Designing a minibinder against a bacterial epimerase

A phenylalanine at the start of a helix, with an isoleucine beside it, marks this site on bacterial uridine diphosphate galacturonate 4-epimerase. The binder is a 78-residue minibinder. All structures and outcomes here are computed, and none is measured.

Target sequence: MKFLVTGAAGFIGFHVSKRLLNDGHQVVGIDNINDYYDVKLKESRLEQLESPSFTFYKLDLADRDGMSKLFETGAV

Starting design: QNYEDFPGSLFIIFDPDDFDDDIDTYARYVGYLVRYKTGEIDYNKPIYGRAEFDKEEDTLTVELELPNGSILRFTATR

Co-folded model of the target and the binder:
């Protein structure tokens, strides 16, 4: 399957994405990475998710134009 | 109808205000199936998940109901 995971650089989203990738699924991750406490941690998580089956977009969920373009391009 | 138009994509939306990396966190989330070519969300087909973090054990427990009705369950450490 192909999954869209919001908050993919967050604690829960990272582990969900990692498990889905390990199970042989494709994951599109979305995160805006604006948490001023843990930016380095979020970047480290994204490095751990790096694989041919993982694609990341730095998007804010409130950005309706960016979200719409994501679906129009077939990323998910 | 329209599941044939969804190539197995699952839209998982986490509420970003419900997450805290350093707190014993109980989160619920809902996902929806997404139509492959249009991005339309089928709000009549919710997919529920929950997560709980036990900071004393440093253990995250996740339960996610997949679109085919199976349950994905796992634990992880930070």
């Amino acid at each position: 399957m192909k999954f869209l995971v919001t908050g993919a650089a967050g604690f829960i989203g990272f582990h969900v994405s990692k498990r889905l990738l390990n199970d042989g699924h494709q994951v599109v991750g979305i995160d805006n990475i604006n948490d001023y406490y843990d930016v380095k941690l979020k970047e480290s998580r994204l490095e751990q998710l790096e694989s041919p089956s993982f694609t990341f977009y730095k998007l804010d969920l409130a950005d309706r134009d960016g979200m719409s373009k994501l679906f129009e391009t077939g990323a998910v | 109808q329209n599941y044939e138009d969804f190539p197995g994509s699952l839209f998982i939306i986490f509420d970003p205000d419900d997450f805290d990396d350093d707190i014993d966190t109980y989160a619920r989330y809902v996902g929806y199936l997404v139509r492959y070519k249009t991005g339309e969300i089928d709000y009549n087909k919710p997919i529920y998940g929950r997560a709980e973090f036990d900071k004393e054990e440093d253990t995250l427990t996740v339960e996610l109901e997949l679109p085919n009705g199976s349950i994905l369950r796992f634990t992880a450490t930070r």

At the start, the binder's first strand makes backbone hydrogen bonds with target L4 and T6, while other strands cover the target helix bearing F11, I12, H15, V16 and R19. Substitutions are always in the binder. Each design is made from, and compared with, the best design so far.

1. What is the expected affinity change for the design with F14H, V34M, Y36R and L60K? Result: A predicted decrease. The original residues all make nonpolar contacts: binder F14 with target V5, I12, G13 and V16, binder V34 and Y36 with target F71 and V76 respectively, and binder L60 with target F11, I12 and H15. The variant cannot be placed reliably. Added charge may suit these surfaces poorly, but no single substitution can be blamed.

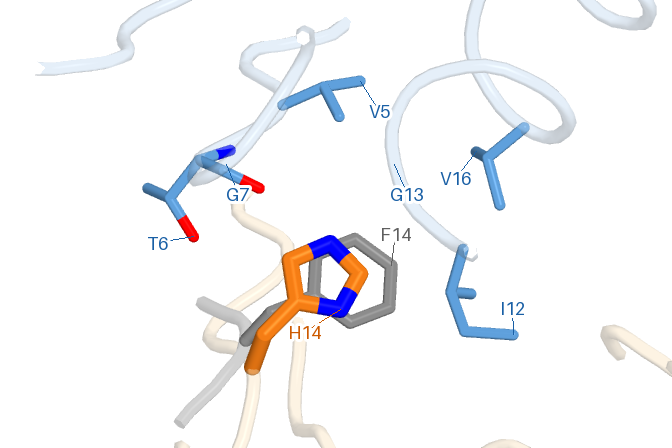
F14H with target V5, T6, I12, G13 and V16, showing the old side chain in gray, the new in orange and target residues in blue. In every panel, a dashed line is a polar contact in that particular model; the description keeps to bonds found in a majority of the models.

2. Would L66I with R73M help or hurt the interaction? Result: Neither, really, in the prediction. On the fourth strand, isoleucine keeps leucine's contact with target F3 and also reaches M1. On the fifth, methionine preserves the hydrogen bond to target R19, which uses the binder's backbone and so need not depend on arginine. Neither substitution is kept.

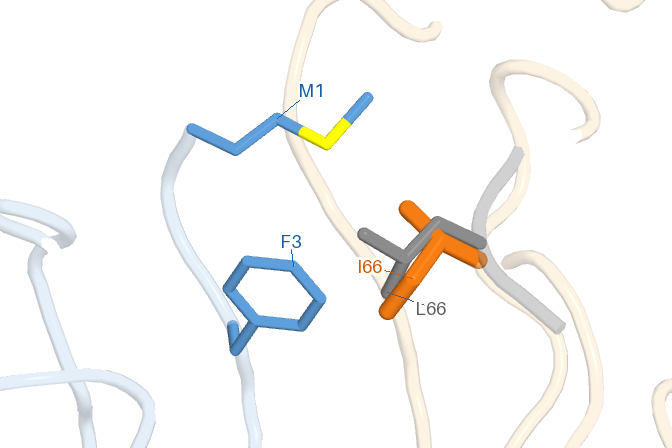
L66I beside target M1 and F3.

3. Compared with the best design so far, does L60Y improve binding? Result: No, predicted binding declines. Binder L60, on the fourth strand, rests against target F11, I12 and H15, whereas the tyrosine variant has no dependable modelled position. Its hydroxyl group may be a poor match for this largely nonpolar patch.

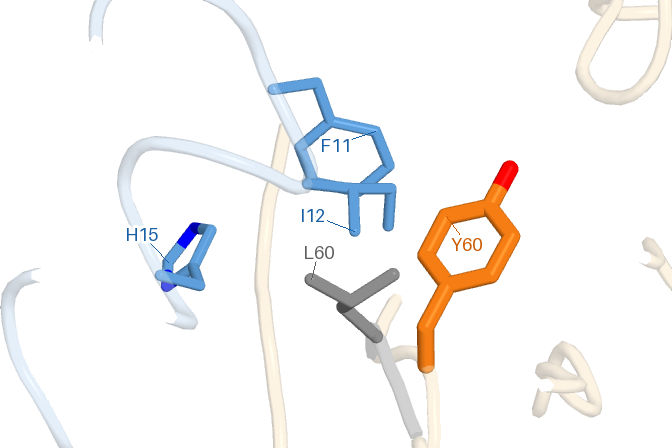
L60Y with target F11, I12 and H15.

4. Plainly, does F14S with D21G help or harm binding? Result: Neither, as modelled. Serine keeps the first strand's backbone bond to target T6 but gives up the ring's contacts with target V5, I12, G13 and V16. Glycine removes a loop salt bridge to target R45, and binder F19 leaves target I12. The contacts do not explain why these losses cost so little. The starting design stays.

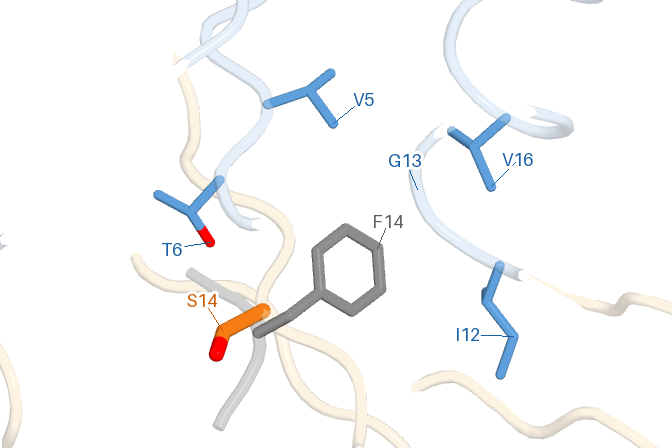
F14S among target V5, T6, I12, G13 and V16.

5. Would D15A hurt how this binder sticks? Result: No, it is predicted to help greatly, and it is carried forward. The aspartate, in the loop after the first strand, has no stable target contact. Alanine touches target I12 and hydrogen-bonds through its backbone to target T6. Binder F11 also gains backbone bonds with target K2 and L4, and binder I13 meets target F3. A small, uncharged side chain probably lets this stretch settle against the target.

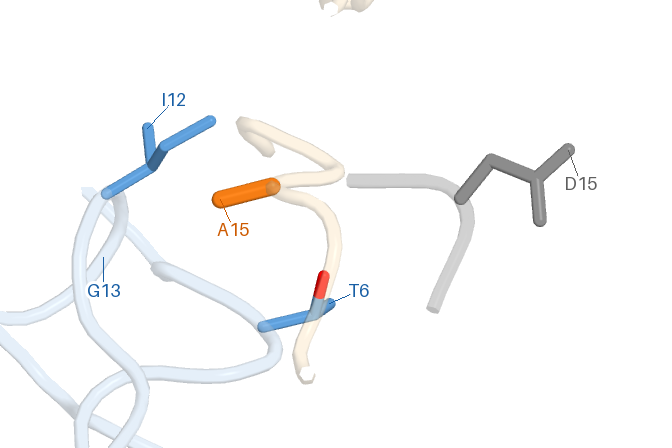
D15A with target T6, I12 and G13, the old binder laid onto the new pose.

6. What affinity change is expected for L60N? Result: A large predicted decrease. Leucine now lies against target F11 and H15, and with asparagine no trustworthy arrangement of the complex emerges. A short, polar amide probably cannot replace leucine's hydrocarbon surface against these rings.

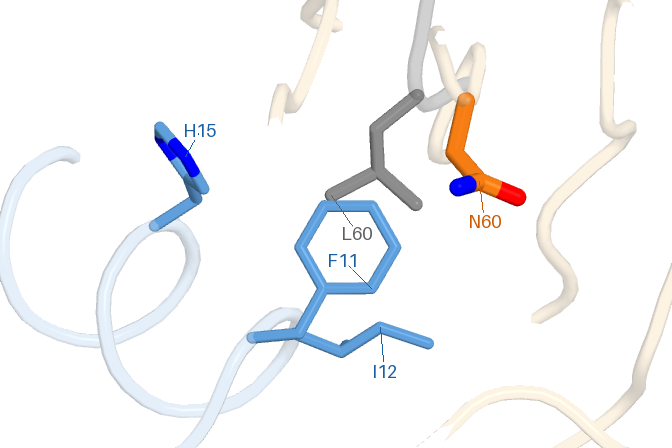
L60N with target F11, I12 and H15.

7. Would Y29F help or hurt the interaction? Result: Neither is predicted, and it is not kept here. Both rings reach from the second strand to target I12, which suggests that the hydroxyl contributes little. Binder V34 regains contact with target F71, without evident benefit.

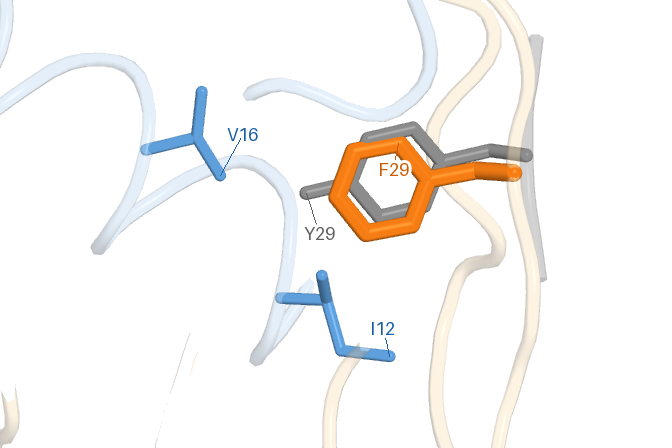
Y29F near target I12 and V16.

8. Does the G31A version bind better than the best design so far? Result: No, computed binding declines. Neither residue at this second-strand position holds a contact with the target. Elsewhere, binder F11 loses its backbone bond with target K2, while binder F14 gains contact with target L61. The added methyl group may act indirectly, shifting how the strands meet.

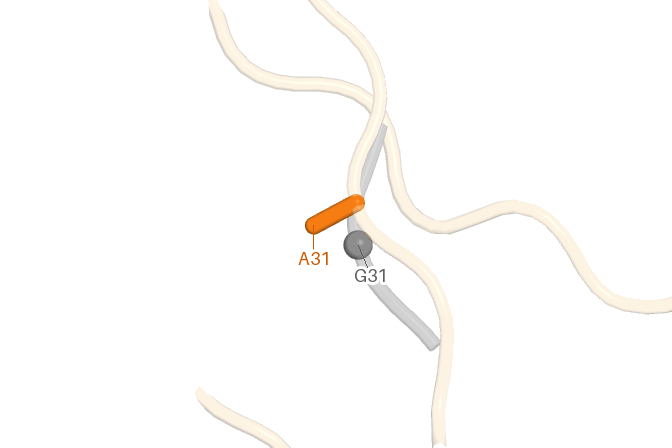
G31A, with no target residue close enough to draw.

9. Put plainly, does L60W help or harm binding? Result: Neither, by the prediction, so leucine stays. Tryptophan keeps the contact with target F11 but not H15, and binder F53 loses target F11. Size alone therefore seems an unlikely explanation for the tyrosine outcome, although that design lacks D15A. A mostly nonpolar side chain may matter more.

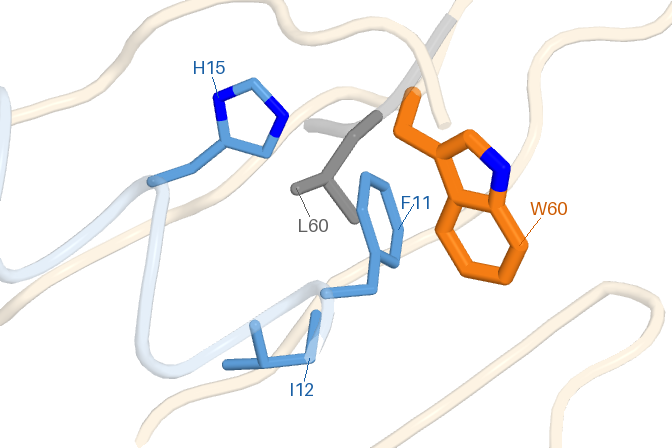
L60W with target F11, I12 and H15.

10. Would R73D with T77D hurt how the binder sticks? Result: Yes, the pair is predicted to hurt. The backbone bonds from these positions to target R19 and H15 survive, and binder V34 gains target F71, so the contacts offer no explanation. Aspartate's poor fit to strands, or the added negative charge, may be responsible.

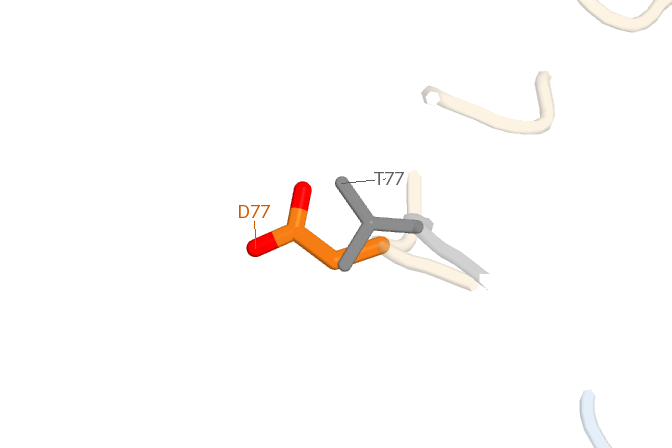
T77D, with no target residue near enough to show.

11. What is the expected affinity change for P67R? Result: A large computed decrease. The loop proline sits against target M1 and F3, whereas arginine finds no lasting partner. Binder F11 loses its backbone bond with target K2, and binder Y29 leaves target I12. New contacts from binder F11 and V34 to target M1 and F71 do not compensate. Proline's compact, rigid ring probably fits this nonpolar patch and holds the loop's shape.

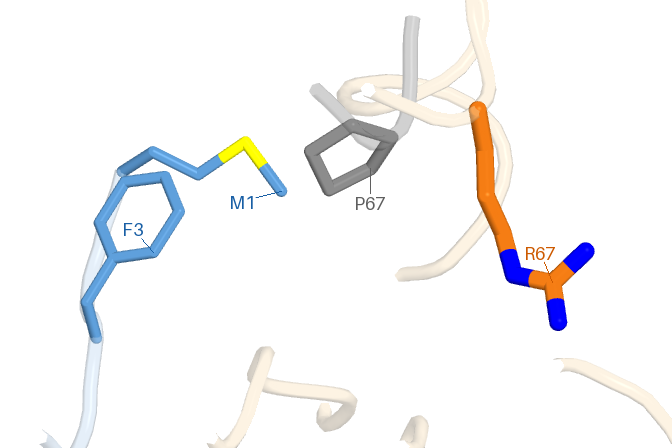
P67R beside target M1 and F3.

12. Would P16L help or hurt the interaction? Result: Hurt, according to the prediction. This loop proline touches target I12, but leucine, though hydrophobic, does not hold that contact. Neighbouring binder D17 loses its salt bridge with target K42, while also escaping the like charge of target D31. Proline may be what orients this loop.

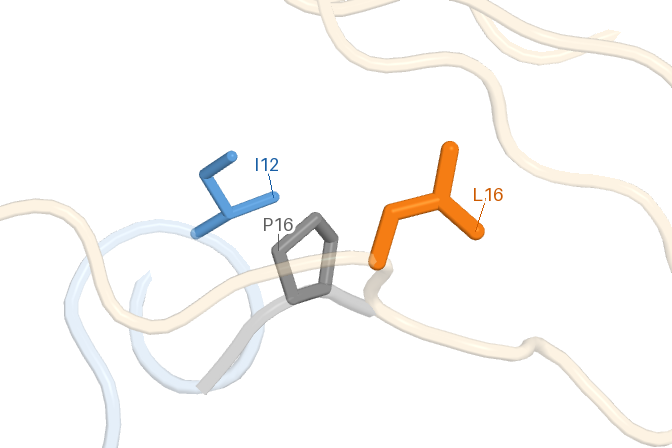
P16L with target I12.

13. Does combining F6Y, A27W, Y29F and Y36P improve on the best design so far? Result: Yes, predicted binding improves greatly, and all four are carried forward. On the second strand, tryptophan lies against target I12, which alanine only grazes, and binder F29 retains contact there. In the loops, binder Y6, like the phenylalanine before it, has no steady partner, and P36 trades tyrosine's contact with target V76 for a light brush with target F71 and V76. Binder S9 gains a backbone bond with target K2 and binder I12 meets target T6, while binder L10 and F19 lose target L4 and I12 respectively. Fuller cover of target I12 and extended strand pairing may help, but no substitution earns individual credit.

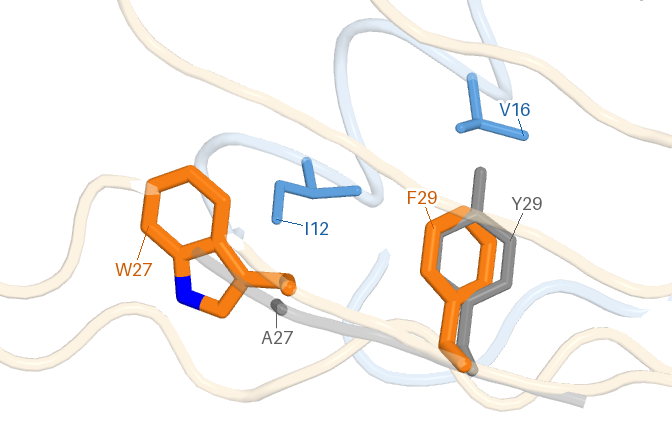
Y29F and A27W near target I12 and V16.

14. In plain terms, does D18P help or harm binding? Result: It harms predicted binding. The loop aspartate now contacts target G10 and F11, hydrogen-bonds to the latter's backbone and forms a salt bridge with target R45. Proline merely skims target I12. Binder S9 and F29 also lose target K2 and I12, though binder L10 regains target L4. A carboxylate suits the exposed backbone amides at a helix's start, a likely advantage over proline.

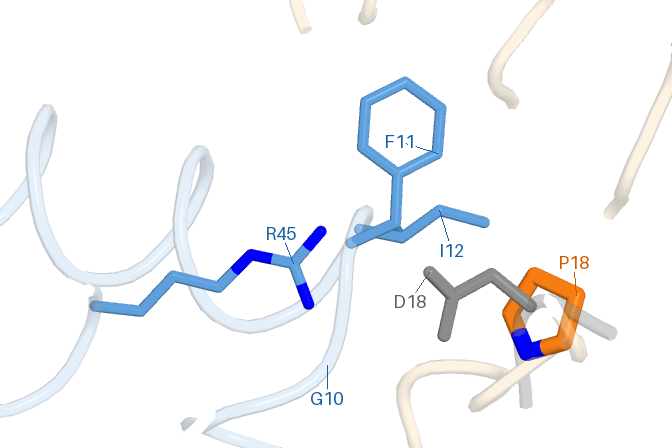
D18P with target G10, F11, I12 and R45.

15. Would R73N hurt the binder's hold? Result: Yes, it is predicted to hurt. The fifth-strand backbone bond to target R19 gives way to a glancing touch. Binder F74 loses target V16 and binder S9 loses its bond with target K2, although binder L72 gains target L20. Arginine and methionine favor strands more than asparagine and aspartate do, which could account for the pattern at this position.

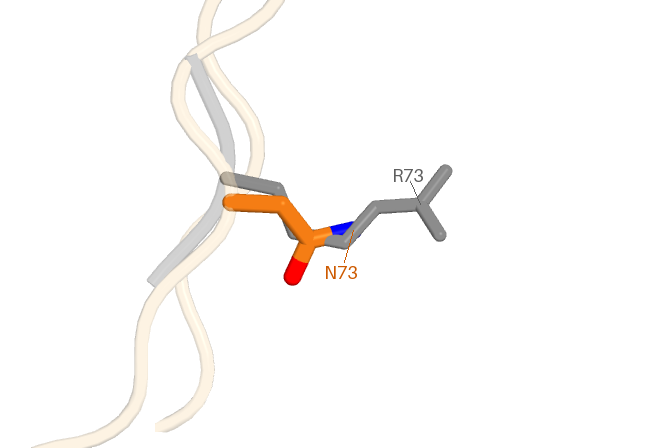
R73N, with no target residue within drawing range.

16. What affinity change is expected for D21P with L66F? Result: A predicted increase, and both are carried forward. The loop aspartate has no stable contact by now, whereas proline rests on target F11. On the fourth strand, phenylalanine engages target F3, where leucine only brushes M1. Binder Y3 and E4 gain hydrogen bonds to target D23 and H25. Together, these bonds and the new nonpolar contacts seem to outweigh the loss of backbone bonds from binder A15 and R73 to target T6 and R19, and of binder W27's contact with target I12.

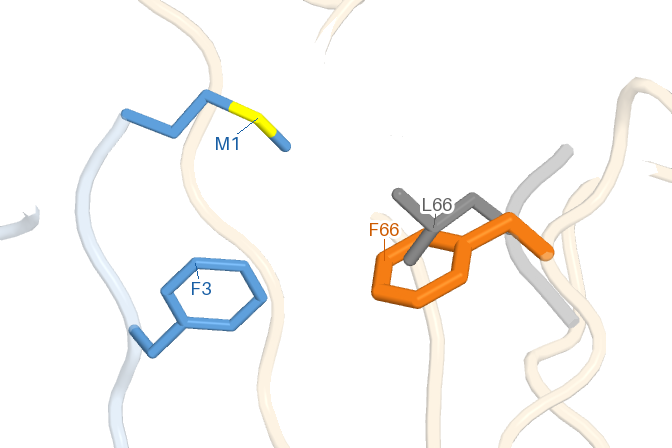
L66F beside target M1 and F3.

17. Would E4Y with I12M help or hurt the interaction? Result: Neither, as computed, and they are not kept. In the opening loop, tyrosine retains target M1 but loses glutamate's contact and hydrogen bond with target H25. On the first strand, methionine retains target L4 but not T6. Binder A15 gains target I12, while binder Y6 and S9 lose target M1 and K2. The contacts alone do not explain the even outcome.

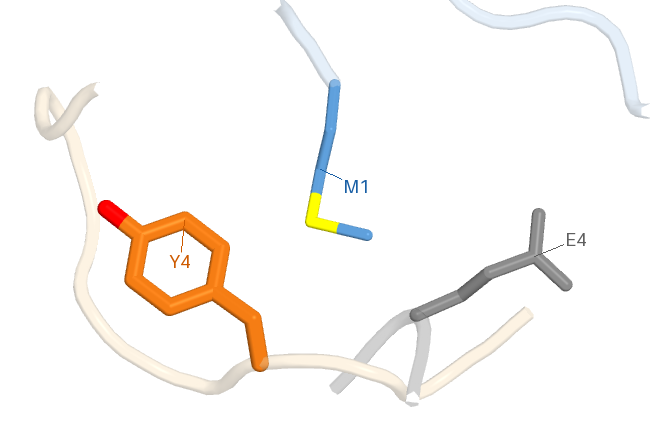
E4Y with target M1, the old binder laid onto the new pose.

The best design overall is design 16, which carries F6Y, D15A, D21P, A27W, Y29F, Y36P and L66F. It is predicted to bind far better than the start, with a confidently modelled interface.

Final design: QNYEDYPGSLFIIFAPDDFDPDIDTYWRFVGYLVRPKTGEIDYNKPIYGRAEFDKEEDTLTVELEFPNGSILRFTATR

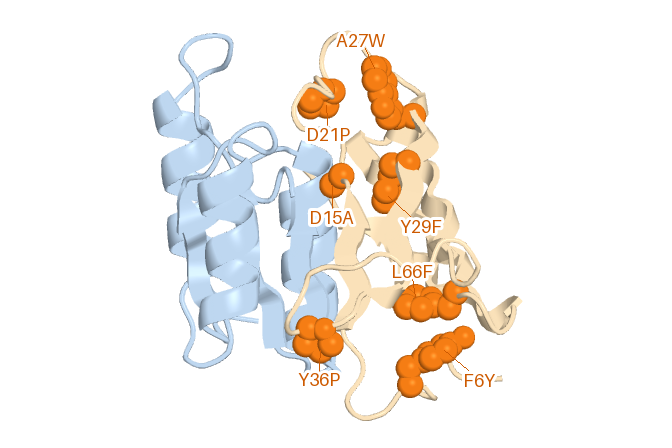
The whole final complex, with the target pale blue, the binder pale orange and side chains that differ from the start as orange spheres.

The predictions favor a binder whose backbone, from positions 9 to 15, pairs with target K2, L4 and T6, with small, uncharged alanine rather than aspartate at 15. They also favor nonpolar cover for the helix. Binder P16, F19, P21, F29, A51 and F53 surround target F11 and I12, while binder L60, L72, F74 and A76 continue along target H15, V16 and R19. Leucine suits binder position 60, and tryptophan is tolerated.

Near target M1 and F3, the favored binder has phenylalanine at 66 and retains proline at 67. Polar contacts come from binder Y3 and E4 at target D23 and H25, and from binder D17 at target K42. Aspartate is preferred to proline at binder position 18, although its contacts, like those of binder P67, do not persist in the final model.

The predictions argue against asparagine or tyrosine at binder position 60, leucine at 16, arginine at 67, alanine at 31, asparagine at 73, and paired aspartates at 73 and 77. Overall, they favor nonpolar side chains against the target's nonpolar patches, held by strands and loops that keep the backbone pairing intact.